# Side-chain chemistry at a nanobody interface with a Gordonia kinase

A surface that mixes charged side chains with nonpolar patches poses a chemical problem: a binder must cover the greasy parts without stranding charges away from water. The mostly helical site on this serine/threonine protein kinase from Gordonia posed that problem for a nanobody.

Target sequence: MTTSPTALLHAWPASALAAWAAARDAGRCAADDVLATLHHYAQVHELDPGGGILELLATVSGPAHLCVRMPAPGDAQGLPPGRPTDAAMTTRELLLVDDREPGASGPTRPLALIPIGTAERCRWQSMRYDAEIAVDRLVADDSLGELEYELKEATGTAATLIAGLSGARRRAPADLRDALAARVAAAQIDLPPHDLPRVDRVLASTAQIDGILSLVGSGALGDSGSQLNAADDQFRRLSSLTRRARSAAVNAVIAEFRYR

Starting nanobody: EVQLLESGGGEVQPGGSLRLSCAASGFTFSSYAMSWYRQAPGKQREWVSTIDMSFITYYAESVKGRFTISRDNAKNTLYLQMSSLRAEDTAVYYCAKDNEYGFPVYEDFESWGQGTLVTVKP

Here is the predicted structure of the unmutated complex.
Amino acid sequence: MTTSPTALLHAWPASALAAWAAARDAGRCAADDVLATLHHYAQVHELDPGGGILELLATVSGPAHLCVRMPAPGDAQGLPPGRPTDAAMTTRELLLVDDREPGASGPTRPLALIPIGTAERCRWQSMRYDAEIAVDRLVADDSLGELEYELKEATGTAATLIAGLSGARRRAPADLRDALAARVAAAQIDLPPHDLPRVDRVLASTAQIDGILSLVGSGALGDSGSQLNAADDQFRRLSSLTRRARSAAVNAVIAEFRYR
Amino acid sequence: EVQLLESGGGEVQPGGSLRLSCAASGFTFSSYAMSWYRQAPGKQREWVSTIDMSFITYYAESVKGRFTISRDNAKNTLYLQMSSLRAEDTAVYYCAKDNEYGFPVYEDFESWGQGTLVTVKP
Repeated sequence: MTTSPTALLHAWPASALAAWAAARDAGRCAADDVLATLHHYAQVHELDPGGGILELLATVSGPAHLCVRMPAPGDAQGLPPGRPTDAAMTTRELLLVDDREPGASGPTRPLALIPIGTAERCRWQSMRYDAEIAVDRLVADDSLGELEYELKEATGTAATLIAGLSGARRRAPADLRDALAARVAAAQIDLPPHDLPRVDRVLASTAQIDGILSLVGSGALGDSGSQLNAADDQFRRLSSLTRRARSAAVNAVIAEFRYR
Repeated sequence: EVQLLESGGGEVQPGGSLRLSCAASGFTFSSYAMSWYRQAPGKQREWVSTIDMSFITYYAESVKGRFTISRDNAKNTLYLQMSSLRAEDTAVYYCAKDNEYGFPVYEDFESWGQGTLVTVKP
């Protein structure tokens, strides 16, 4: 069993598209490389409204700015209220496209691309914001160095929390270890080749924490309601940190290709 | 096994009200965030509202001020009180055990019920 009604094969397809599109625009890969990457997420990609994969690739070609955001209910990551923001609450991922000519800056009404689907078919909802957004300024102010430090502390916290929860579970430790490894692998983002060691470390840490959080959310650790409720605030803080760190790391890869 | 059964849908006039219910079983209801989604004919499923384990509520902009999500943990039941209904609210409404901490790749989103139809007549 490899999919569910809302499940893609791998997480974070908008991040992959944005990074590979930036690499293509910089001459660092071919359009076919972007297509091959997208096929890791779904067999078929559509642009909604009205288009296939070629229209999708054209939409992200040569924009003034690209920026990923990873919102969740209660944490819009600086996105204004609106239909694109609401749509992204299902996917937890959104790609902003400032589709003006390269060099444009300041507020605009950008396109939002929101991928949703299964391993068979990913539909990219395309919606223009009614509100103006300075896409070039929306990137988080936190430095990757600070985020890496926070993630190091967070990894220990997450490990301690899952150890406390697993003590009541009925599954063998090896089953839990395999389930975590699978979720960490699913959280990896297919990025073009780059030489950004800090980004790699941040993404590895976020994938580890995301894997733990996914196990908690799945119920695989067992129904330990009082323990889950007691740790809820900590899990929310961890989730907020990984969303912020993952977004910042992907945007750093996009910037690397776009500015050199 | 997670089971979610939605009810309370029906036909109403614009400006009318309905209360949807979702009976949950197969998991410790009080330990998870719960959400409502809706799907109009020919459109993708869209998020409507979430209530977390601490009873904090979140709403899509299109329904804010008109819909109220609530939960009764003793009865394992999720509710959506809808008021000031508009034609745009016509959809099948689904409840979901929201994987608040996860990401949308794993099977913990696998159990959708049949939903309950809300029709707002012109």

All structures were computed, and each swap's effect was inferred from a predicted interface rather than measured. Numbering is sequential along each chain, not by an antibody scheme. Swapped residues are always the binder's, and each trial began from the best design so far, the current lead.

## Trial 1: p.Tyr101Gln and p.Tyr106Thr

In the binder's CDR3 loop, Tyr101 lay against target Leu213, Val216 and Phe235 and hydrogen-bonded to Asp232. Tyr106 covered target Ala182, Arg183 and Ala186. Given both swaps, the binder was predicted to bind far worse. No reliable pose emerged. Losing aromatic surface probably hurt, but the two effects could not be separated.

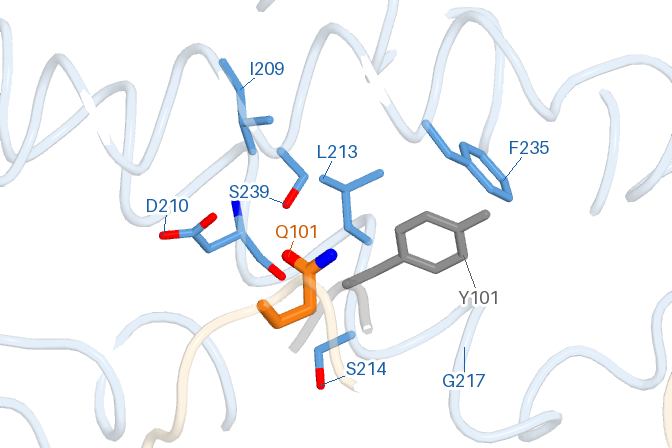
The p.Tyr101Gln swap near target Leu213 and Phe235, with the old side chain gray, the new one orange and target residues blue. The close-ups each come from a single predicted structure, whose polar contacts are dashed; the discussion ignores those that don't recur across predictions.

## Trial 2: p.Thr28Lys and p.Asp52Glu

Thr28 in CDR1 hydrogen-bonded to target Asp223, while Asp52 in CDR2 formed a salt bridge with target Arg236. The binder bearing both swaps performed like the current lead in the prediction. In a shifted pose, Lys28 paired with target Asp223, and Glu52 kept its bridge but approached the negative target Asp232. Attraction and repulsion may have cancelled.

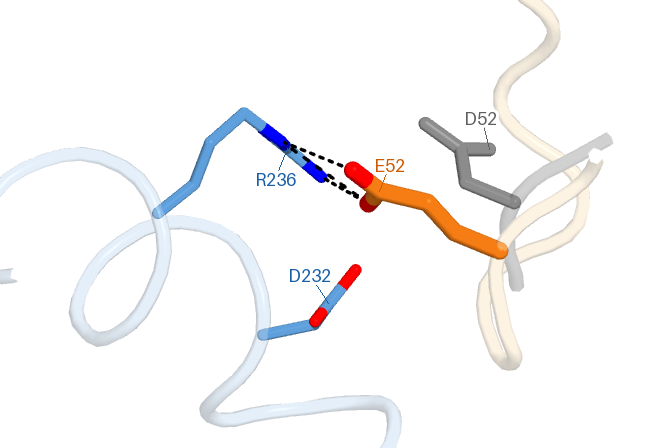
The p.Asp52Glu swap beside target Asp232 and Arg236.

## Trial 3: p.Thr28Asn and p.Tyr106Trp

These swaps altered Thr28, the partner of target Asp223, and enlarged the ring resting on target Ala182, Arg183 and Ala186. The takeaway was that predicted binding deteriorated sharply. The variant could not be placed with confidence, so its contacts offered no explanation.

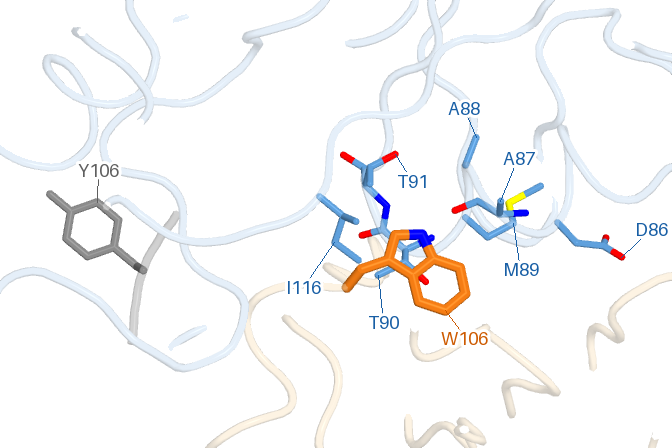
The p.Tyr106Trp swap, with the variant overlaid on the earlier pose, near target Met89, Thr90 and Thr91.

## Trial 4: p.Tyr101Asp

Tyr101, which contacted target Leu213, Val216, Phe235 and Asp232, was changed alone. With aspartate there, the binder was expected to bind far worse. No trustworthy pose resulted. A short acid probably suited neither the nonpolar patch nor the neighbouring negative charge.

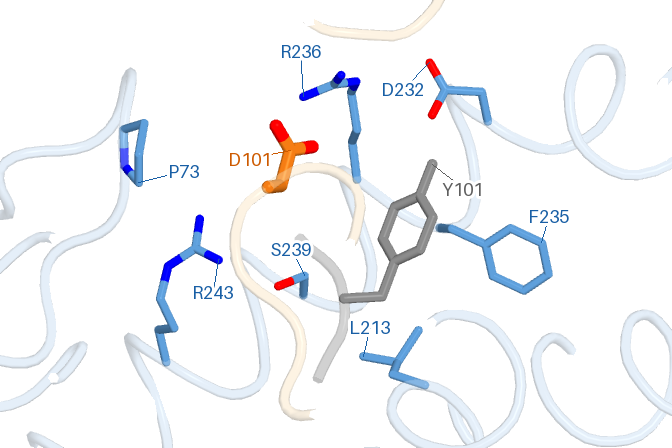
The p.Tyr101Asp variant overlaid on the earlier pose, near target Leu213, Asp232 and Phe235.

## Trial 5: p.Ser31Asn and p.Tyr101Asp

Ser31 in CDR1 grazed target Gly225 and Leu228, while Tyr101 occupied its nonpolar patch. The binder bearing both swaps fell far below the current lead in predicted binding. Its placement was again uncertain. Asp101 had been enough to cause such a loss, and Asn31 did not rescue it.

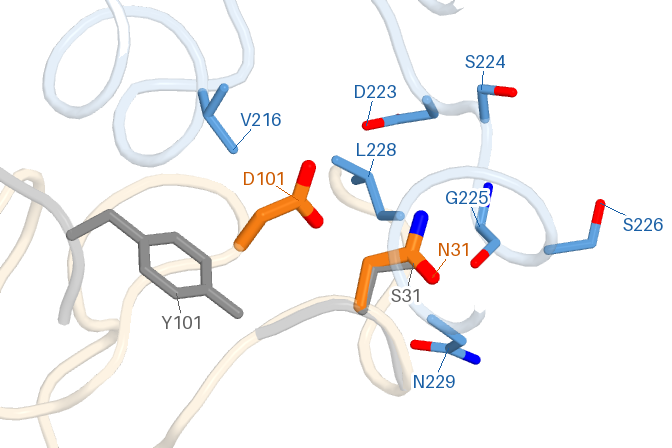
The p.Ser31Asn and p.Tyr101Asp variant overlaid on the earlier pose, near target Val216, Gly225 and Leu228.

## Trial 6: p.Met53Arg

Met53 in CDR2 made only glancing contact with target Asn229 and Asp232. The takeaway for arginine was that predicted binding improved greatly, and this variant became the current lead. Arg53 lay against target Leu228 and formed a salt bridge with Asp232. Binder Ser54 gained a hydrogen bond to that aspartate as Tyr101 lost its own, and binder Glu100 lost its bridge to target Arg236. Arginine probably helped by combining a long stem for packing with a positive tip for the acid.

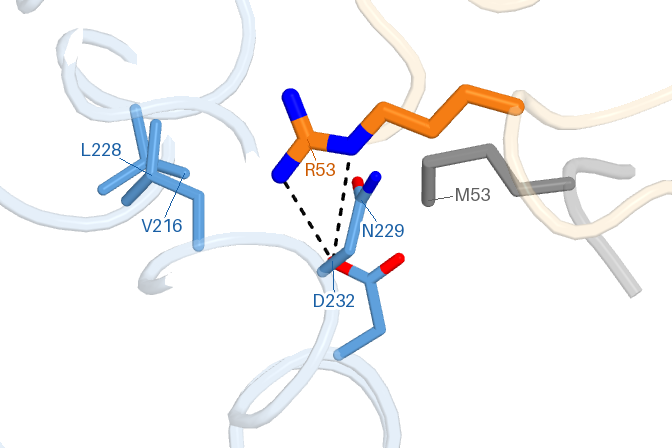
The p.Met53Arg swap among target Leu228, Asn229 and Asp232.

## Trial 7: p.Pro104Ser and p.Asp108Glu

In the current lead's CDR3, Pro104 rested on target Trp12, and Asp108 formed a salt bridge with target Arg183. Given both swaps, the binder was predicted to bind about as well. Both new residues only brushed the target, while binder Thr28 gained a hydrogen bond to target Asp223. The old contacts were apparently dispensable or compensated.

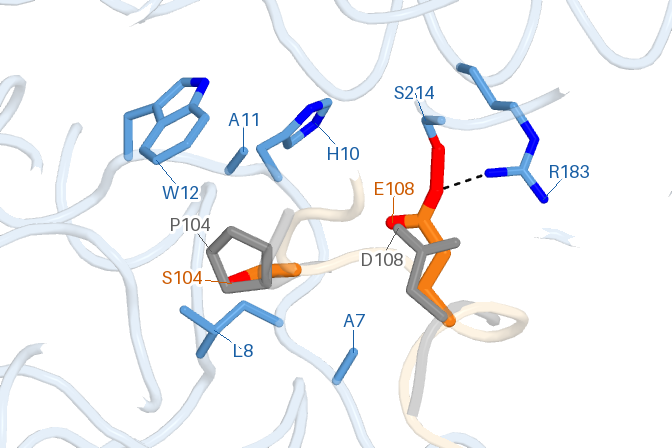
The p.Pro104Ser and p.Asp108Glu swaps near target Ala11, Trp12 and Arg183.

## Trial 8: p.Ser54Asn and p.Glu110Leu

Ser54 hydrogen-bonded to target Asp232, whereas Glu110 in CDR3 had no stable target contact. The binder bearing both swaps outperformed the current lead in the prediction and replaced it. Asn54 kept the bond, and Leu110 found no lasting partner. Binder Arg53 gained packing against target Asn229 and Asp232 and a hydrogen bond to the Leu228 backbone. Better seating of that arginine may explain the gain, though neither swap was isolated.

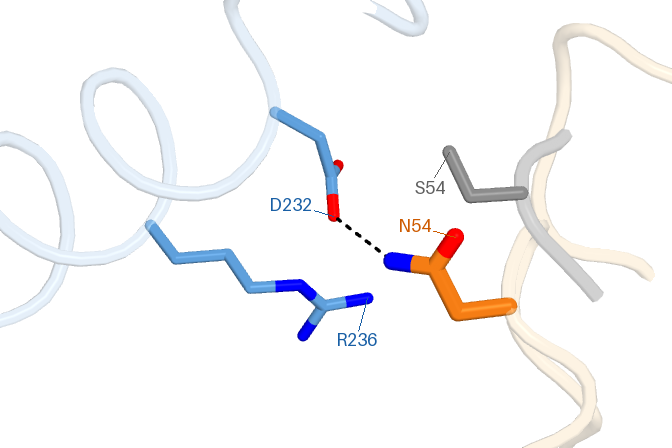
The p.Ser54Asn swap beside target Asp232 and Arg236.

## Trial 9: p.Phe103Lys

Phe103 in CDR3 nestled among target Trp12, Arg183, Ala186, Ala187, Asp210 and Ser214. The takeaway for lysine was a large fall in predicted binding. Lys103 still touched target Trp12 but reached Glu93 and the Thr91 backbone, while the pose shifted and binder Tyr37 and Gln44 lost contacts. The pocket probably disfavoured a buried charge.

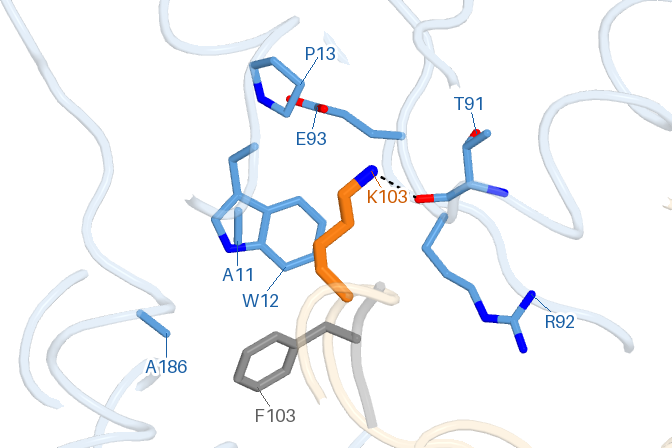
The p.Phe103Lys swap near target Trp12, Thr91 and Glu93.

## Trial 10: p.Glu100Asp and p.Asp108Gln

In the current lead, Glu100 again formed a salt bridge with target Arg236, while Asp108 paired with target Arg183 and touched Ser218. With both swaps, the binder was expected to bind far worse. Asp100 kept its bridge, but Gln108 had no steady partner and the pose moved. The shorter acid may have displaced the loop, or losing the charge at position 108 may have mattered.

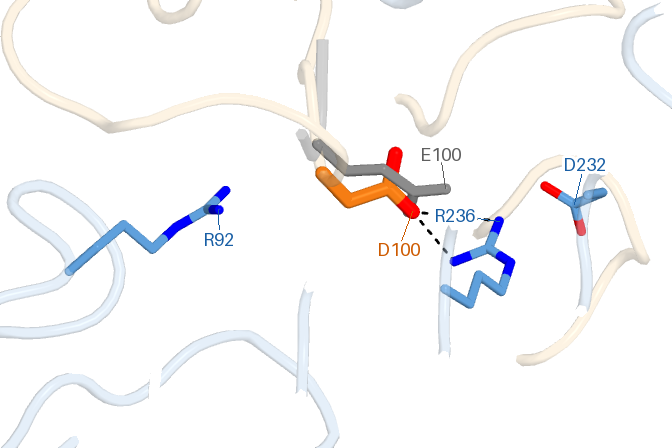
The p.Glu100Asp swap among target Arg92, Asp232 and Arg236.

## Trial 11: p.Gly102Lys and p.Glu107Arg

In CDR3, Gly102 lightly touched target Ser214, and Glu107 grazed target Ser4. The binder bearing both swaps roughly matched the current lead in predicted binding. Lys102 hydrogen-bonded to the target backbone at Ser214 and Val216 but approached the positive Arg183. Arg107 met target Thr2. The pose shifted, and new contacts perhaps offset those lost by the binder's framework.

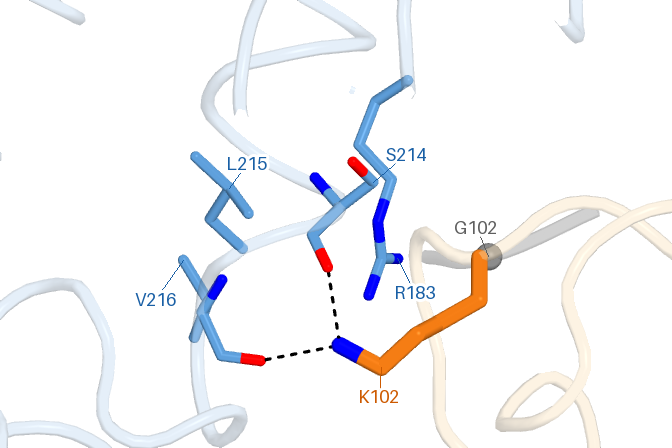
The p.Gly102Lys swap near target Arg183, Ser214 and Val216.

## Trial 12: p.Gly102Pro and p.Tyr106Arg

Gly102 skimmed target Ser214. Tyr106 lay on target Arg183 and Ala186 and hydrogen-bonded to the backbone of Ala182 and Arg183. The takeaway was that modelled binding deteriorated severely. Pro102 met target Asp210, but Arg106 only brushed target Ala7. Losing the tyrosine's contacts was a plausible cause, although proline may also have constrained the loop.

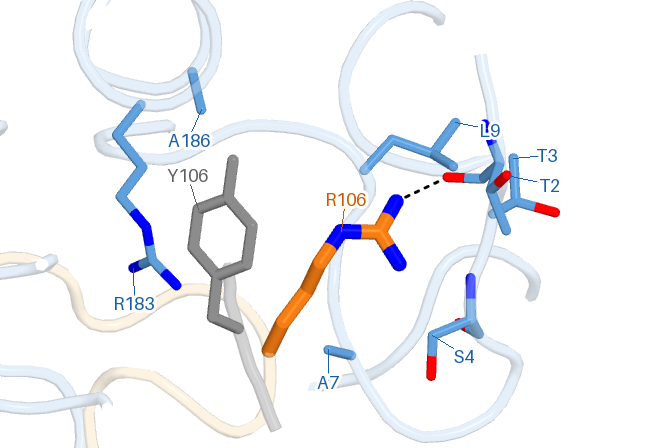
The p.Tyr106Arg swap near target Ala7, Arg183 and Ala186.

## Trial 13: p.Glu107Asp and p.Phe109Arg

Glu107 scarcely reached target Ser4, and Phe109, also in CDR3, leaned on target Arg92. Given both swaps, the binder was predicted to bind much as before. Asp107 grazed target Ala7. Arg109 hydrogen-bonded to the backbone of target Thr90, a gain possibly offset by repulsion from Arg92.

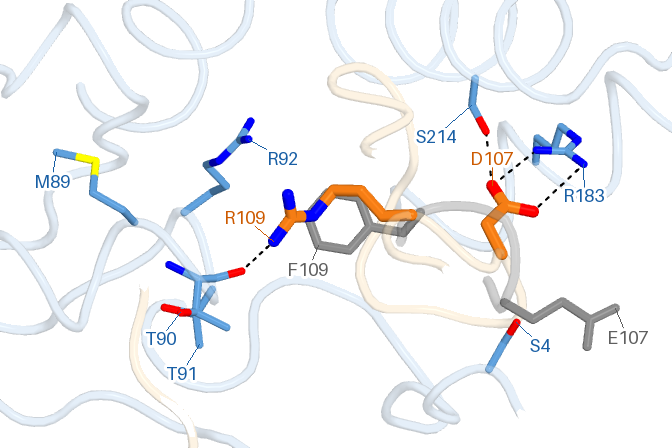
The p.Glu107Asp and p.Phe109Arg swaps near target Ser4, Thr90 and Arg92.

## Trial 14: p.Asn54Ser and p.Phe103Val

Asn54 hydrogen-bonded to target Asp232, and Phe103 filled the pocket beside target Trp12. The binder bearing both swaps performed like the current lead in the prediction and was not carried forward. Ser54 made only light contact, while Val103 retained packing against target Ala186, Ala187, Asp210 and Ser214. A smaller nonpolar residue apparently preserved enough of the fit.

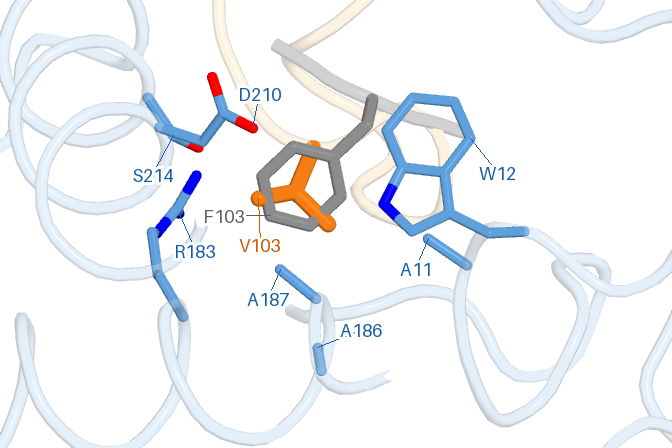
The p.Phe103Val swap among target Ala186, Ala187, Asp210 and Ser214.

## Trial 15: p.Tyr106Arg

Tyr106, which engaged the target helix at Ala182, Arg183 and Ala186, was changed alone. The takeaway was a steep drop in predicted binding. Arg106 held no stable contact, the pose shifted, and binder Arg53 lost contacts with target Leu228, Asn229 and Asp232. A positive side chain probably could not replace a ring lying against a target arginine.

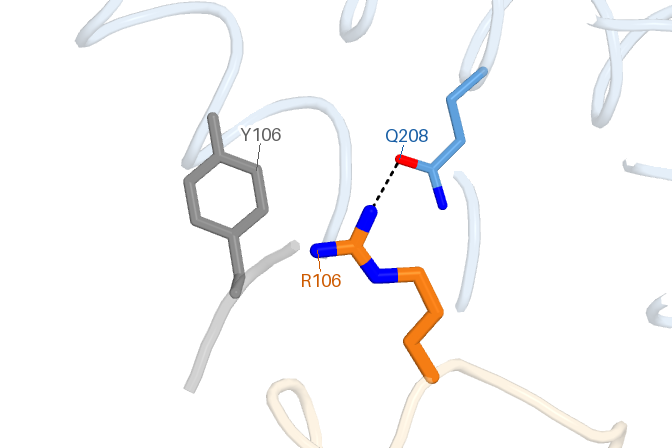
The p.Tyr106Arg swap, with the old binder overlaid on the new pose, near target Gln208.

## Trial 16: p.Asn54Ser and p.Ile56Asn

In CDR2, Asn54 hydrogen-bonded to target Asp232, while Ile56 had no consistent target partner. Given both swaps, the binder was predicted to bind better, and it became the current lead. Ser54 kept the hydrogen bond, and Asn56 just reached target Arg236. A polar residue may have suited this charged edge, but the contacts did not clearly explain the gain, and neither swap was tested alone.

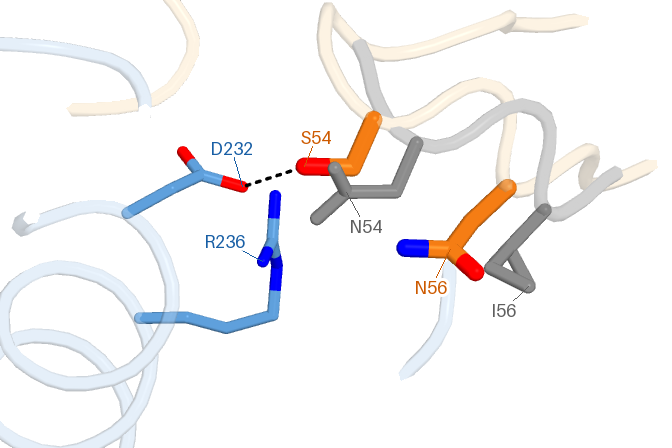
The p.Asn54Ser and p.Ile56Asn swaps beside target Asp232 and Arg236.

## The resulting design

Trial 16 gave the best design overall, predicted to bind far better than the start. It carried p.Met53Arg, p.Ile56Asn and p.Glu110Leu, with position 54 back at serine.

Final sequence: EVQLLESGGGEVQPGGSLRLSCAASGFTFSSYAMSWYRQAPGKQREWVSTIDRSFNTYYAESVKGRFTISRDNAKNTLYLQMSSLRAEDTAVYYCAKDNEYGFPVYEDFLSWGQGTLVTVKP

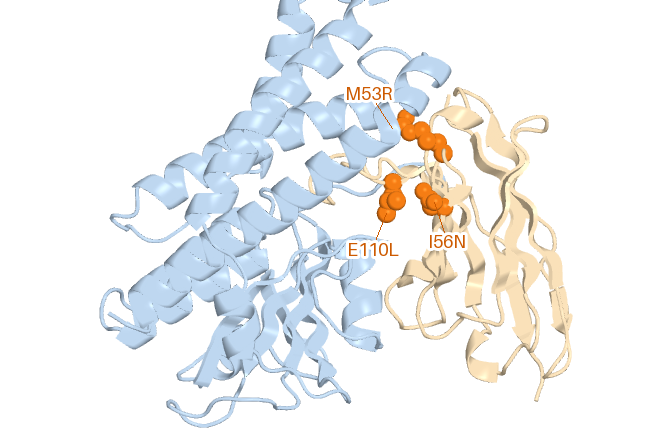
The whole final complex, with the target pale blue, the binder pale orange and side chains that differ from the start as orange spheres.

## What this target wants from a binder

In CDR2, the predictions favoured arginine at position 53, against target Leu228 and Asp232, with a small hydrogen-bonding serine or asparagine at 54. Binder Asn56 and Leu110 accompanied gains, but their separate contributions remained unknown.

In CDR3, they favoured tyrosine at 101 against target Leu213 and Phe235, and tyrosine at 106 against target Arg183. Binder position 103 suited a nonpolar side chain, either phenylalanine or, in a paired swap, valine. Around this core, binder acids at 52, 98, 100 and 108 met target arginines, while framework Tyr37 and Trp47 covered target Thr90, Pro73 and Met89.

The predictions argued most clearly against aspartate at 101, lysine at 103 and arginine at 106, each a charge in place of a packed ring. They also disfavoured combining p.Glu100Asp with p.Asp108Gln. The preferred binder kept its packed CDR3 core and placed a positive charge where a target acid could meet it.